A glutamate in a target loop, met by a tyrosine and two arginines from the binder, is the most distinctive residue of this site. The target is a pilus formation protein N-terminal domain-containing protein from Burkholderiales, possibly just one domain of it, and the binder is a 113-residue nanobody. All structures and changes in binding described here are computed, and none has been checked by experiment.

Target sequence: MLAFGAPAGAQVGVRNFPSDALRATMVVVQPPEIRMDGRTMRLSPGARIFGTTNTVVLSASLVGQELTVNFVADGLGHAHQVWILTPAEAAEKRPRAGDQRNWRTSADGAN

Starting nanobody: DVQLQASGGGSVQAGGSLRLSCVASQNISDDYLVGWYRQVPGSQRERVALIAGWLIKYAGSVEGRFTISRDNAKNSIYLQMNNLKPEDSAVYYCRAMYEKDYWGQGTQVTVSS

The two are predicted to dock like this:
């Protein structure tokens, strides 16, 4: 279930994404193994990857491609819903997965 | 922040070879997604080669002629370019990504016929 419904009058070709979805550059290495912003991650069992037409794309067909995505992880930290973005969708600013990884270490201490 | 310094470009005749090097300012482990990209003025930057863990991928136009490698002990990424063609002429950029995306300054490769 997509958690975030489209508002009335949503732009054609720009989907609404869950508010907790994160931005990443995804590379599928060998399903279920992927990289999100270079970091090793896994697709969950039953994960769905949606293409730019909002149809499901097989992860094996994406091996080696560099894709700009929004994604939602499950409770085990596996990518469960992934959307391959259009250029218009990629223009929206979103937090990246790495922005939250080292939260407790104050990794952004320059600010 | 990681700073990347690319070198090894130059002018060479078609059929020749060049080896590009990219030295990182700090340790870049196997956790980094690394690659080489190239750009001709007026065009979008295109991926030439990628290392993502054990996966190594090449652009079809360079497969069999180019070899990407990394030496983590030297914080370095390499691109061996053999059998160069005029269409390989471009500025070549190295890239390293782990949570953030880092790019080298580029090194010019010019292949004359």
């Amino acid at each position: 279930m997509l958690a975030f419904g489209a508002p009335a009058g949503a732009q054609v070709g720009v989907r609404n994404f869950p508010s907790d979805a994160l931005r990443a550059t995804m590379v599928v290495v060998q399903p279920p193994e992927i990289r999100m912003d270079g970091r090793t991650m896994r697709l969950s069992p039953g994960a769905r990857i949606f293409g730019t037409t909002n149809t499901v794309v097989l992860s094996a067909s994406l091996v080696g491609q560099e894709l700009t995505v929004n994604f939602v992880a499950d409770g085990l930290g596996h990518a469960h819903q992934v959307w391959i973005l259009t250029p218009a969708e990629a223009a929206e600013k979103r937090p990246r997965a790495g922005d939250q990884r080292n939260w407790r270490t104050s990794a952004d201490g320059a600010n | 922040d990681v700073q990347l310094q690319a070198s090894g470009g130059g002018s060479v005749q078609a059929g020749g070879s060049l080896r590009l090097s990219c030295v990182a300012s700090q340790n870049i482990s196997d956790d980094y997604l690394v690659g080489w990209y190239r750009q001709v003025p007026g065009s979008q930057r295109e991926r030439v080669a990628l290392i993502a863990g054990w996966l190594i991928k090449y652009a079809g136009s360079v497969e069999g002629r180019f070899t990407i490698s990394r030496d983590n002990a030297k914080n370095s990424i390499y691109l061996q370019m053999n059998n160069l063609k005029p269409e390989d002429s471009a500025v070549y950029y190295c890239r390293a990504m782990y949570e953030k995306d880092y790019w080298g300054q580029g090194t010019q490769v010019t292949v004359s016929s």

Numbering runs sequentially along each chain, not by an antibody scheme. The glutamate is target E66, paired with binder Y37, R47 and R95. Nearby, the binder's CDR1 and CDR2 lie against strand residues including target V27, V29 and R35, while CDR3 meets target T25, D37 and R39. Each trial modifies the running best, initially the starting design, and is compared with it.

What happens with R95→N, at a CDR3 arginine that forms a salt bridge with target E66? Computed binding goes down sharply, and no reliable pose emerges. Asparagine is shorter and neutral, so it probably cannot stand in for the charge pair.

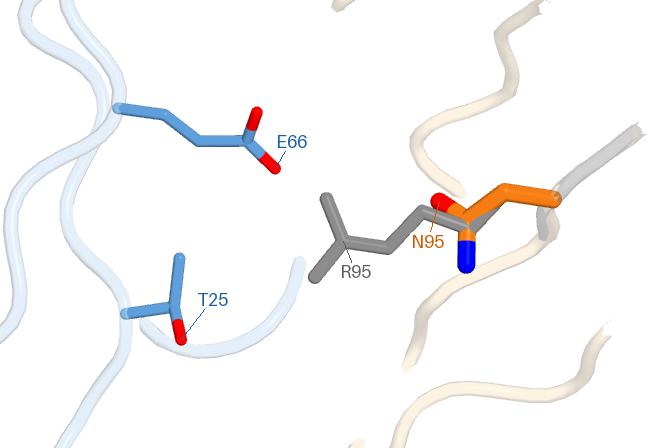
R95→N on the earlier pose near target T25 and E66, with the old side chain gray, the new one orange and target residues blue. Here and below, any dashes link polar atoms that lie close in one sampled model; the description keeps to bonds found in a majority of the models.

How does D31→E/M97→F fare, when binder D31 in CDR1 has a backbone hydrogen bond to target R35 and binder M97 rests against target T25 and D37? The pair outperforms in silico and becomes the running best. Both new residues keep those partners, while binder L33 moves from target V27 to R35 and binder Y98 gains target G38. A rigid ring may fill the space better than methionine, but neither replacement can be credited alone.

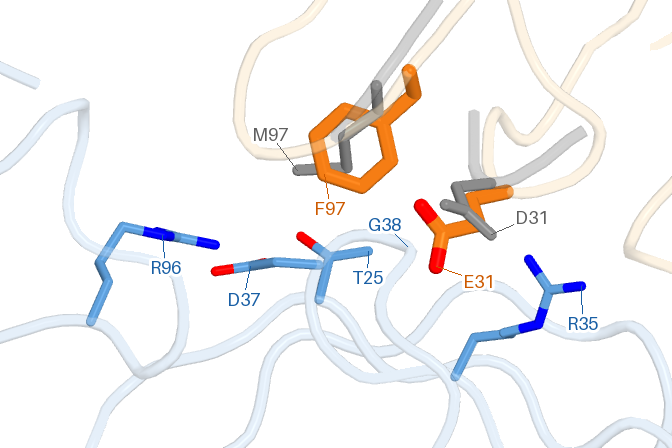
D31→E/M97→F with target T25, R35, D37 and G38.

Now consider E31→Y/Y98→H: what follows if binder E31, with its backbone bond to target R35, changes along with binder Y98, which touches target G38 and hydrogen-bonds to R39? The variant underperforms badly in silico and cannot be placed with confidence. Losing an acid near the target's arginines could matter, as could the smaller ring, and the two effects cannot be separated.

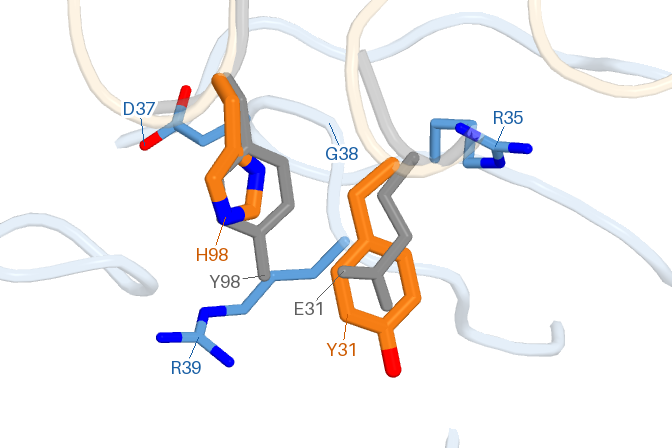
E31→Y/Y98→H on the earlier pose, with target R35, G38 and R39.

What does R95→H do at the binder's salt bridge to target E66? Computed binding falls steeply, with no dependable pose. Histidine, like asparagine, is shorter than arginine and mostly uncharged, which suggests that this position needs reach and positive charge.

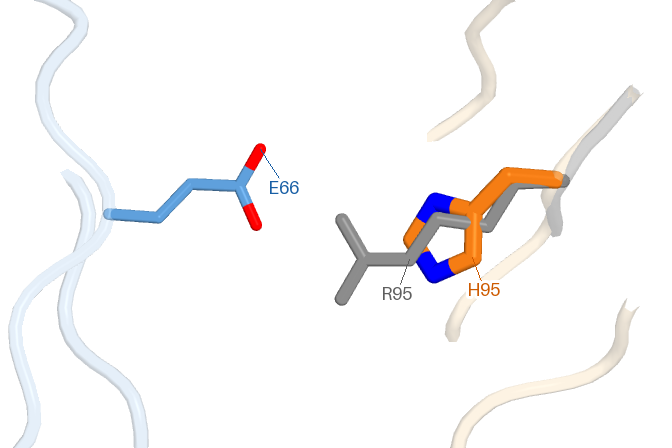
R95→H on the earlier pose, with target E66.

How about Y98→E by itself, replacing the binder ring that lies against target G38 and R39? It underperforms by a wide margin in silico, leaving the binding mode uncertain. An acid beside an arginine looks attractive, but here it apparently does not make up for the tyrosine's contacts.

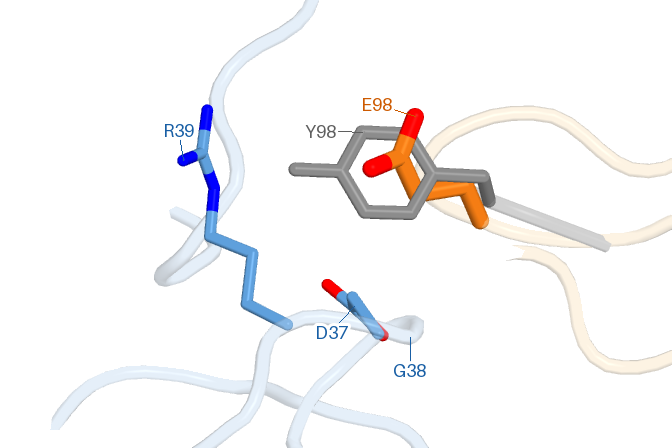
Y98→E on the earlier pose, with target D37, G38 and R39.

Binder E99 in CDR3 makes a salt bridge with target R39, touches target G98 and shares a backbone hydrogen bond with target D37, so what comes of E99→G? Computed binding goes up, and the replacement is kept. Of those contacts only the backbone bond survives. Elsewhere, binder L33 returns from target R35 to V27, and binder F97 takes over target G38 from binder Y98. Glycine may let the loop settle more comfortably, although the contacts alone do not explain the gain.

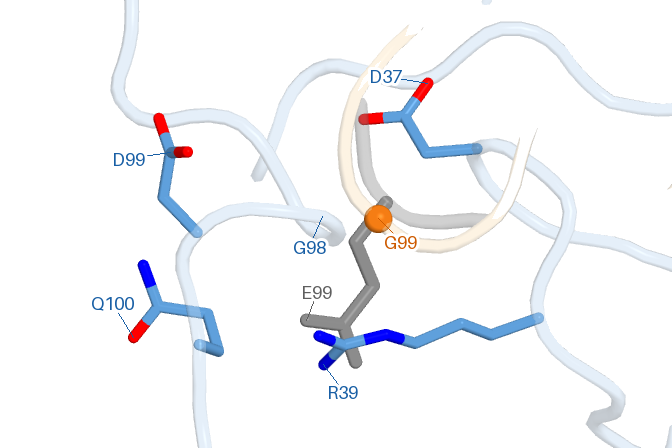
E99→G with target D37, R39 and G98.

What is the effect of Y32→D/G99→W, where binder Y32 only grazes target R35 and binder G99 holds the backbone bond to target D37? In silico, the pair greatly underperforms the running best. Yet binder D32 forms a salt bridge with target R104, and binder W99 keeps the backbone bond while touching target R39, A97, G98 and W103. Binder F97 loses target G38. Either replacement could be responsible, and added contacts evidently do not guarantee a better prediction.

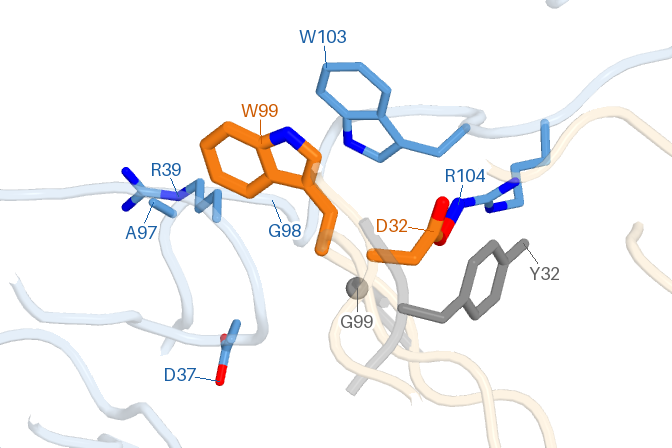
Y32→D/G99→W with target D37, R39, W103 and R104.

Where does A52→G lead, given that this CDR2 alanine just brushes target V29 and R35? Computed binding drops heavily, and no convincing pose is found. Such light contact hardly accounts for that; perhaps the methyl group helps hold CDR2 in shape.

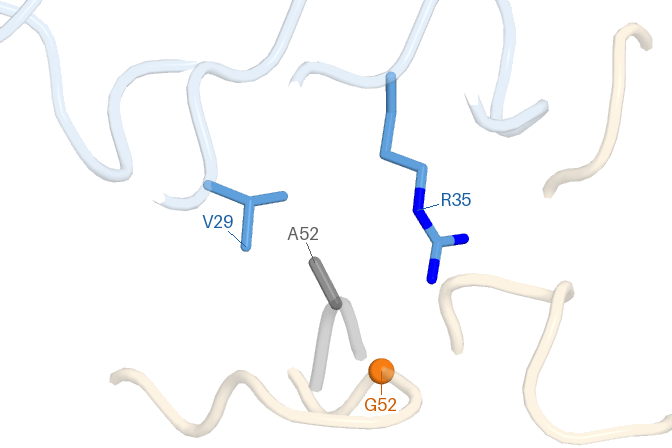
A52→G on the earlier pose, with target V29 and R35.

And what of G99→S, at the binder glycine whose backbone bonds to target D37? It underperforms severely in silico, without a settled pose. Glycine's backbone freedom may be what counts. Simple crowding is less persuasive, since the larger glutamate sat here in earlier designs.

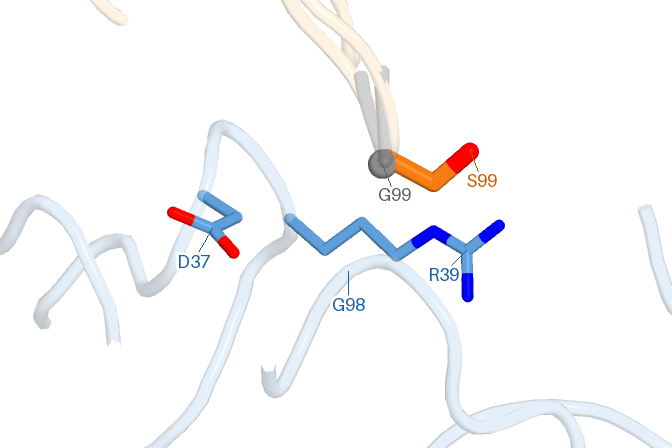
G99→S on the earlier pose, with target D37, R39 and G98.

What does Y98→D bring, now that binder Y98 leans only on target R39? This variant outperforms in silico and takes over as the running best. The aspartate itself makes only faint contact with target D37 and G98, but the interface rearranges. Binder E31 trades its backbone bond to target R35 for contact with R39, binder L33 regains target R35, and binder L50 reaches target E66. Binder R47 loses some contact with target E66, and binder F97 leaves target G38. The benefit may therefore be indirect. The earlier glutamate was tested with binder E99 still next door, so either length or surroundings could distinguish the two acids.

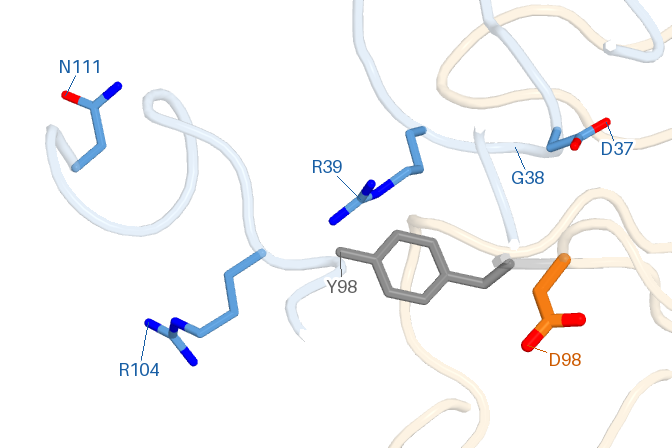
Y98→D with target D37, G38 and R39.

How does the design respond to F97→L, where the binder's ring sits against target T25 and D37? Computed binding goes down a long way. Leucine touches target D37 and G38 but misses T25, and the contacts just gained by binder E31, L33 and L50 disappear. A new salt bridge from binder D98 to target R39 and restored backbone bonds at binder E31 and G99 do not compensate. Methionine and phenylalanine both reach target T25, so that reach may be important.

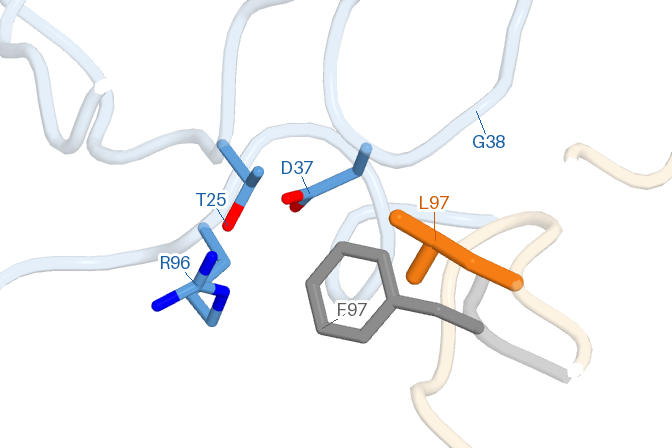
F97→L with target T25, D37 and G38.

What results from L55→I, at a CDR2 leucine nestled against target V29 and V63? The isomer underperforms markedly in silico and yields no trustworthy pose. Isoleucine is similarly hydrophobic but branches closer to the backbone, so shape is the likely issue.

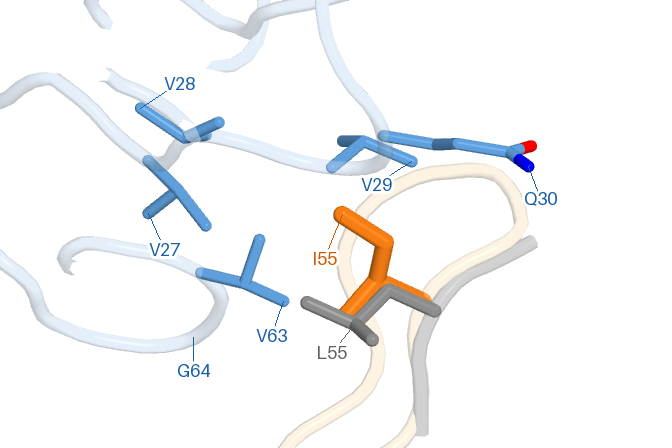
L55→I on the earlier pose, with target V29 and V63.

Binder D30 in CDR1 now holds target R35 through a salt bridge and a backbone hydrogen bond; how does D30→I play out? There is a large fall in computed binding. The pose shifts, and isoleucine scarcely meets target R35. The charge pair probably helps fix CDR1 in place, a job that a hydrocarbon side chain cannot do.

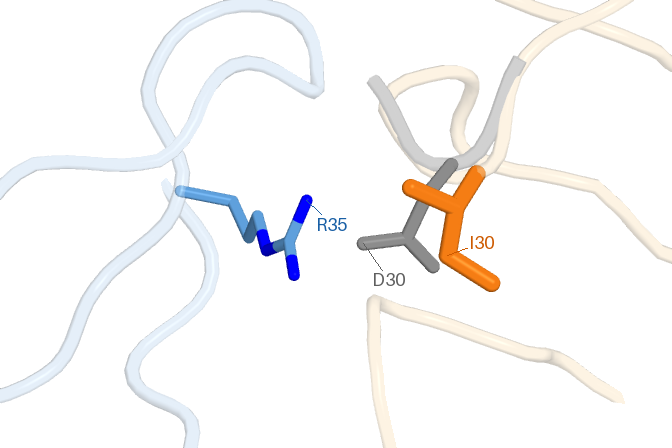
D30→I with target R35.

What about L33→K, at the CDR1 residue that contacts target V27, R35 and G38? It performs far below the running best in silico, with no clear pose. Lysine would bring a positive charge against a valine and close to an arginine, probably a poor match for both.

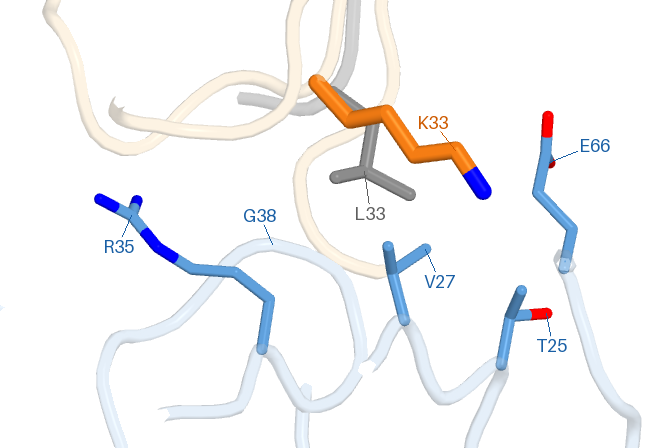
L33→K on the earlier pose, with target V27, R35 and G38.

With binder D98 only skimming target D37 and G98, what does D98→L do? Computed binding goes down substantially, and the prediction offers no firm pose. The sparse contacts give little explanation. Aspartate may favor a useful loop shape or suit the nearby target arginines in a way leucine does not.

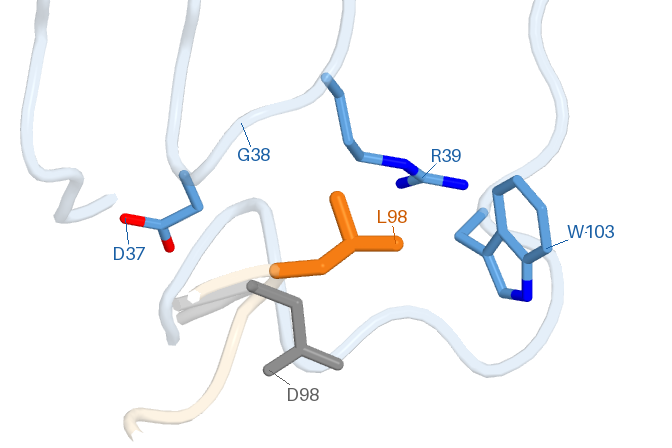
D98→L on the earlier pose, with target D37, G38 and R39.

Binder W54 in CDR2 began against target V29 and Q30 but by now has no consistent partner, so how does W54→R turn out? Computed binding rises, making this the running best. Arginine lies along target V29 and Q30, hydrogen-bonds to Q30 and forms a salt bridge with target E33. Its hydrocarbon stem and charged tip seem well matched to this partly hydrophobic, partly polar patch.

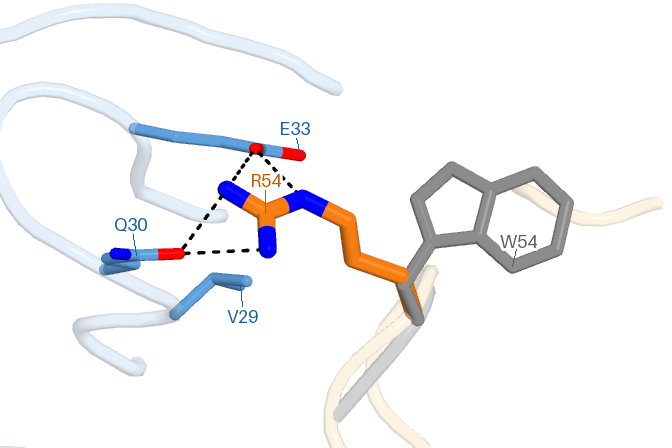
W54→R with target V29, Q30 and E33.

What happens under G53→S/G99→E, when binder G53 lightly touches target R35 and binder G99 now has a backbone bond to target R96? The combination strongly underperforms in silico. Binder S53 touches target V29 and hydrogen-bonds to E33 and R35, while binder E99 recovers its old contacts with target D37, R39 and G98. However, binder D30 loses its salt bridge to target R35. Serine may compete for that arginine, or removing either glycine may strain a loop; this trial cannot tell which.

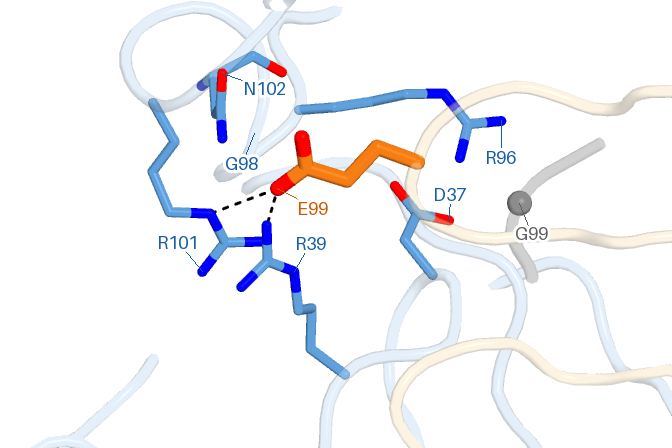
G99→E with target D37, R39, R96 and G98.

The best design overall carries D31→E/W54→R/M97→F/Y98→D/E99→G. It far outperforms the starting nanobody in silico, and its interface is predicted with confidence.

Final nanobody: DVQLQASGGGSVQAGGSLRLSCVASQNISDEYLVGWYRQVPGSQRERVALIAGRLIKYAGSVEGRFTISRDNAKNSIYLQMNNLKPEDSAVYYCRAFDGKDYWGQGTQVTVSS

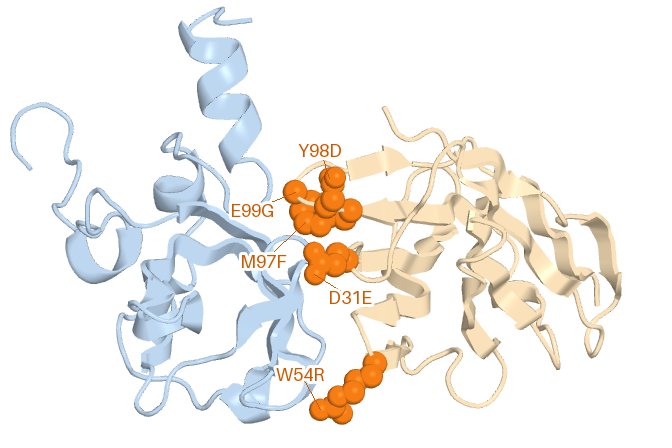
The final complex, with the target pale blue, the binder pale orange and side chains that differ from the start as orange spheres.

For this target, the predictions favor three well-placed charge pairings. Target E66 takes binder R95, supported by binder R47 and Y37; target R35 takes binder D30; and target E33 takes binder R54. Between them, the predictions favor closely fitted hydrophobic side chains: binder L33 and A52 on target V27, binder L55 on target V29 and V63, and binder F97 reaching target T25. They also favor aspartate at binder position 98 and glycine at 99, possibly for loop shape more than direct contact. Binder E31 lies against target R39, though its contribution was never isolated.

The predictions argue against short neutral residues at binder position 95, a hydrophobe at 30 or leucine at 98, and a positive charge at 33. Even modest changes to the fit at binder positions 52, 55 and 97 are disfavored, and extra contacts offer no assured gain in computed binding when established ones are lost.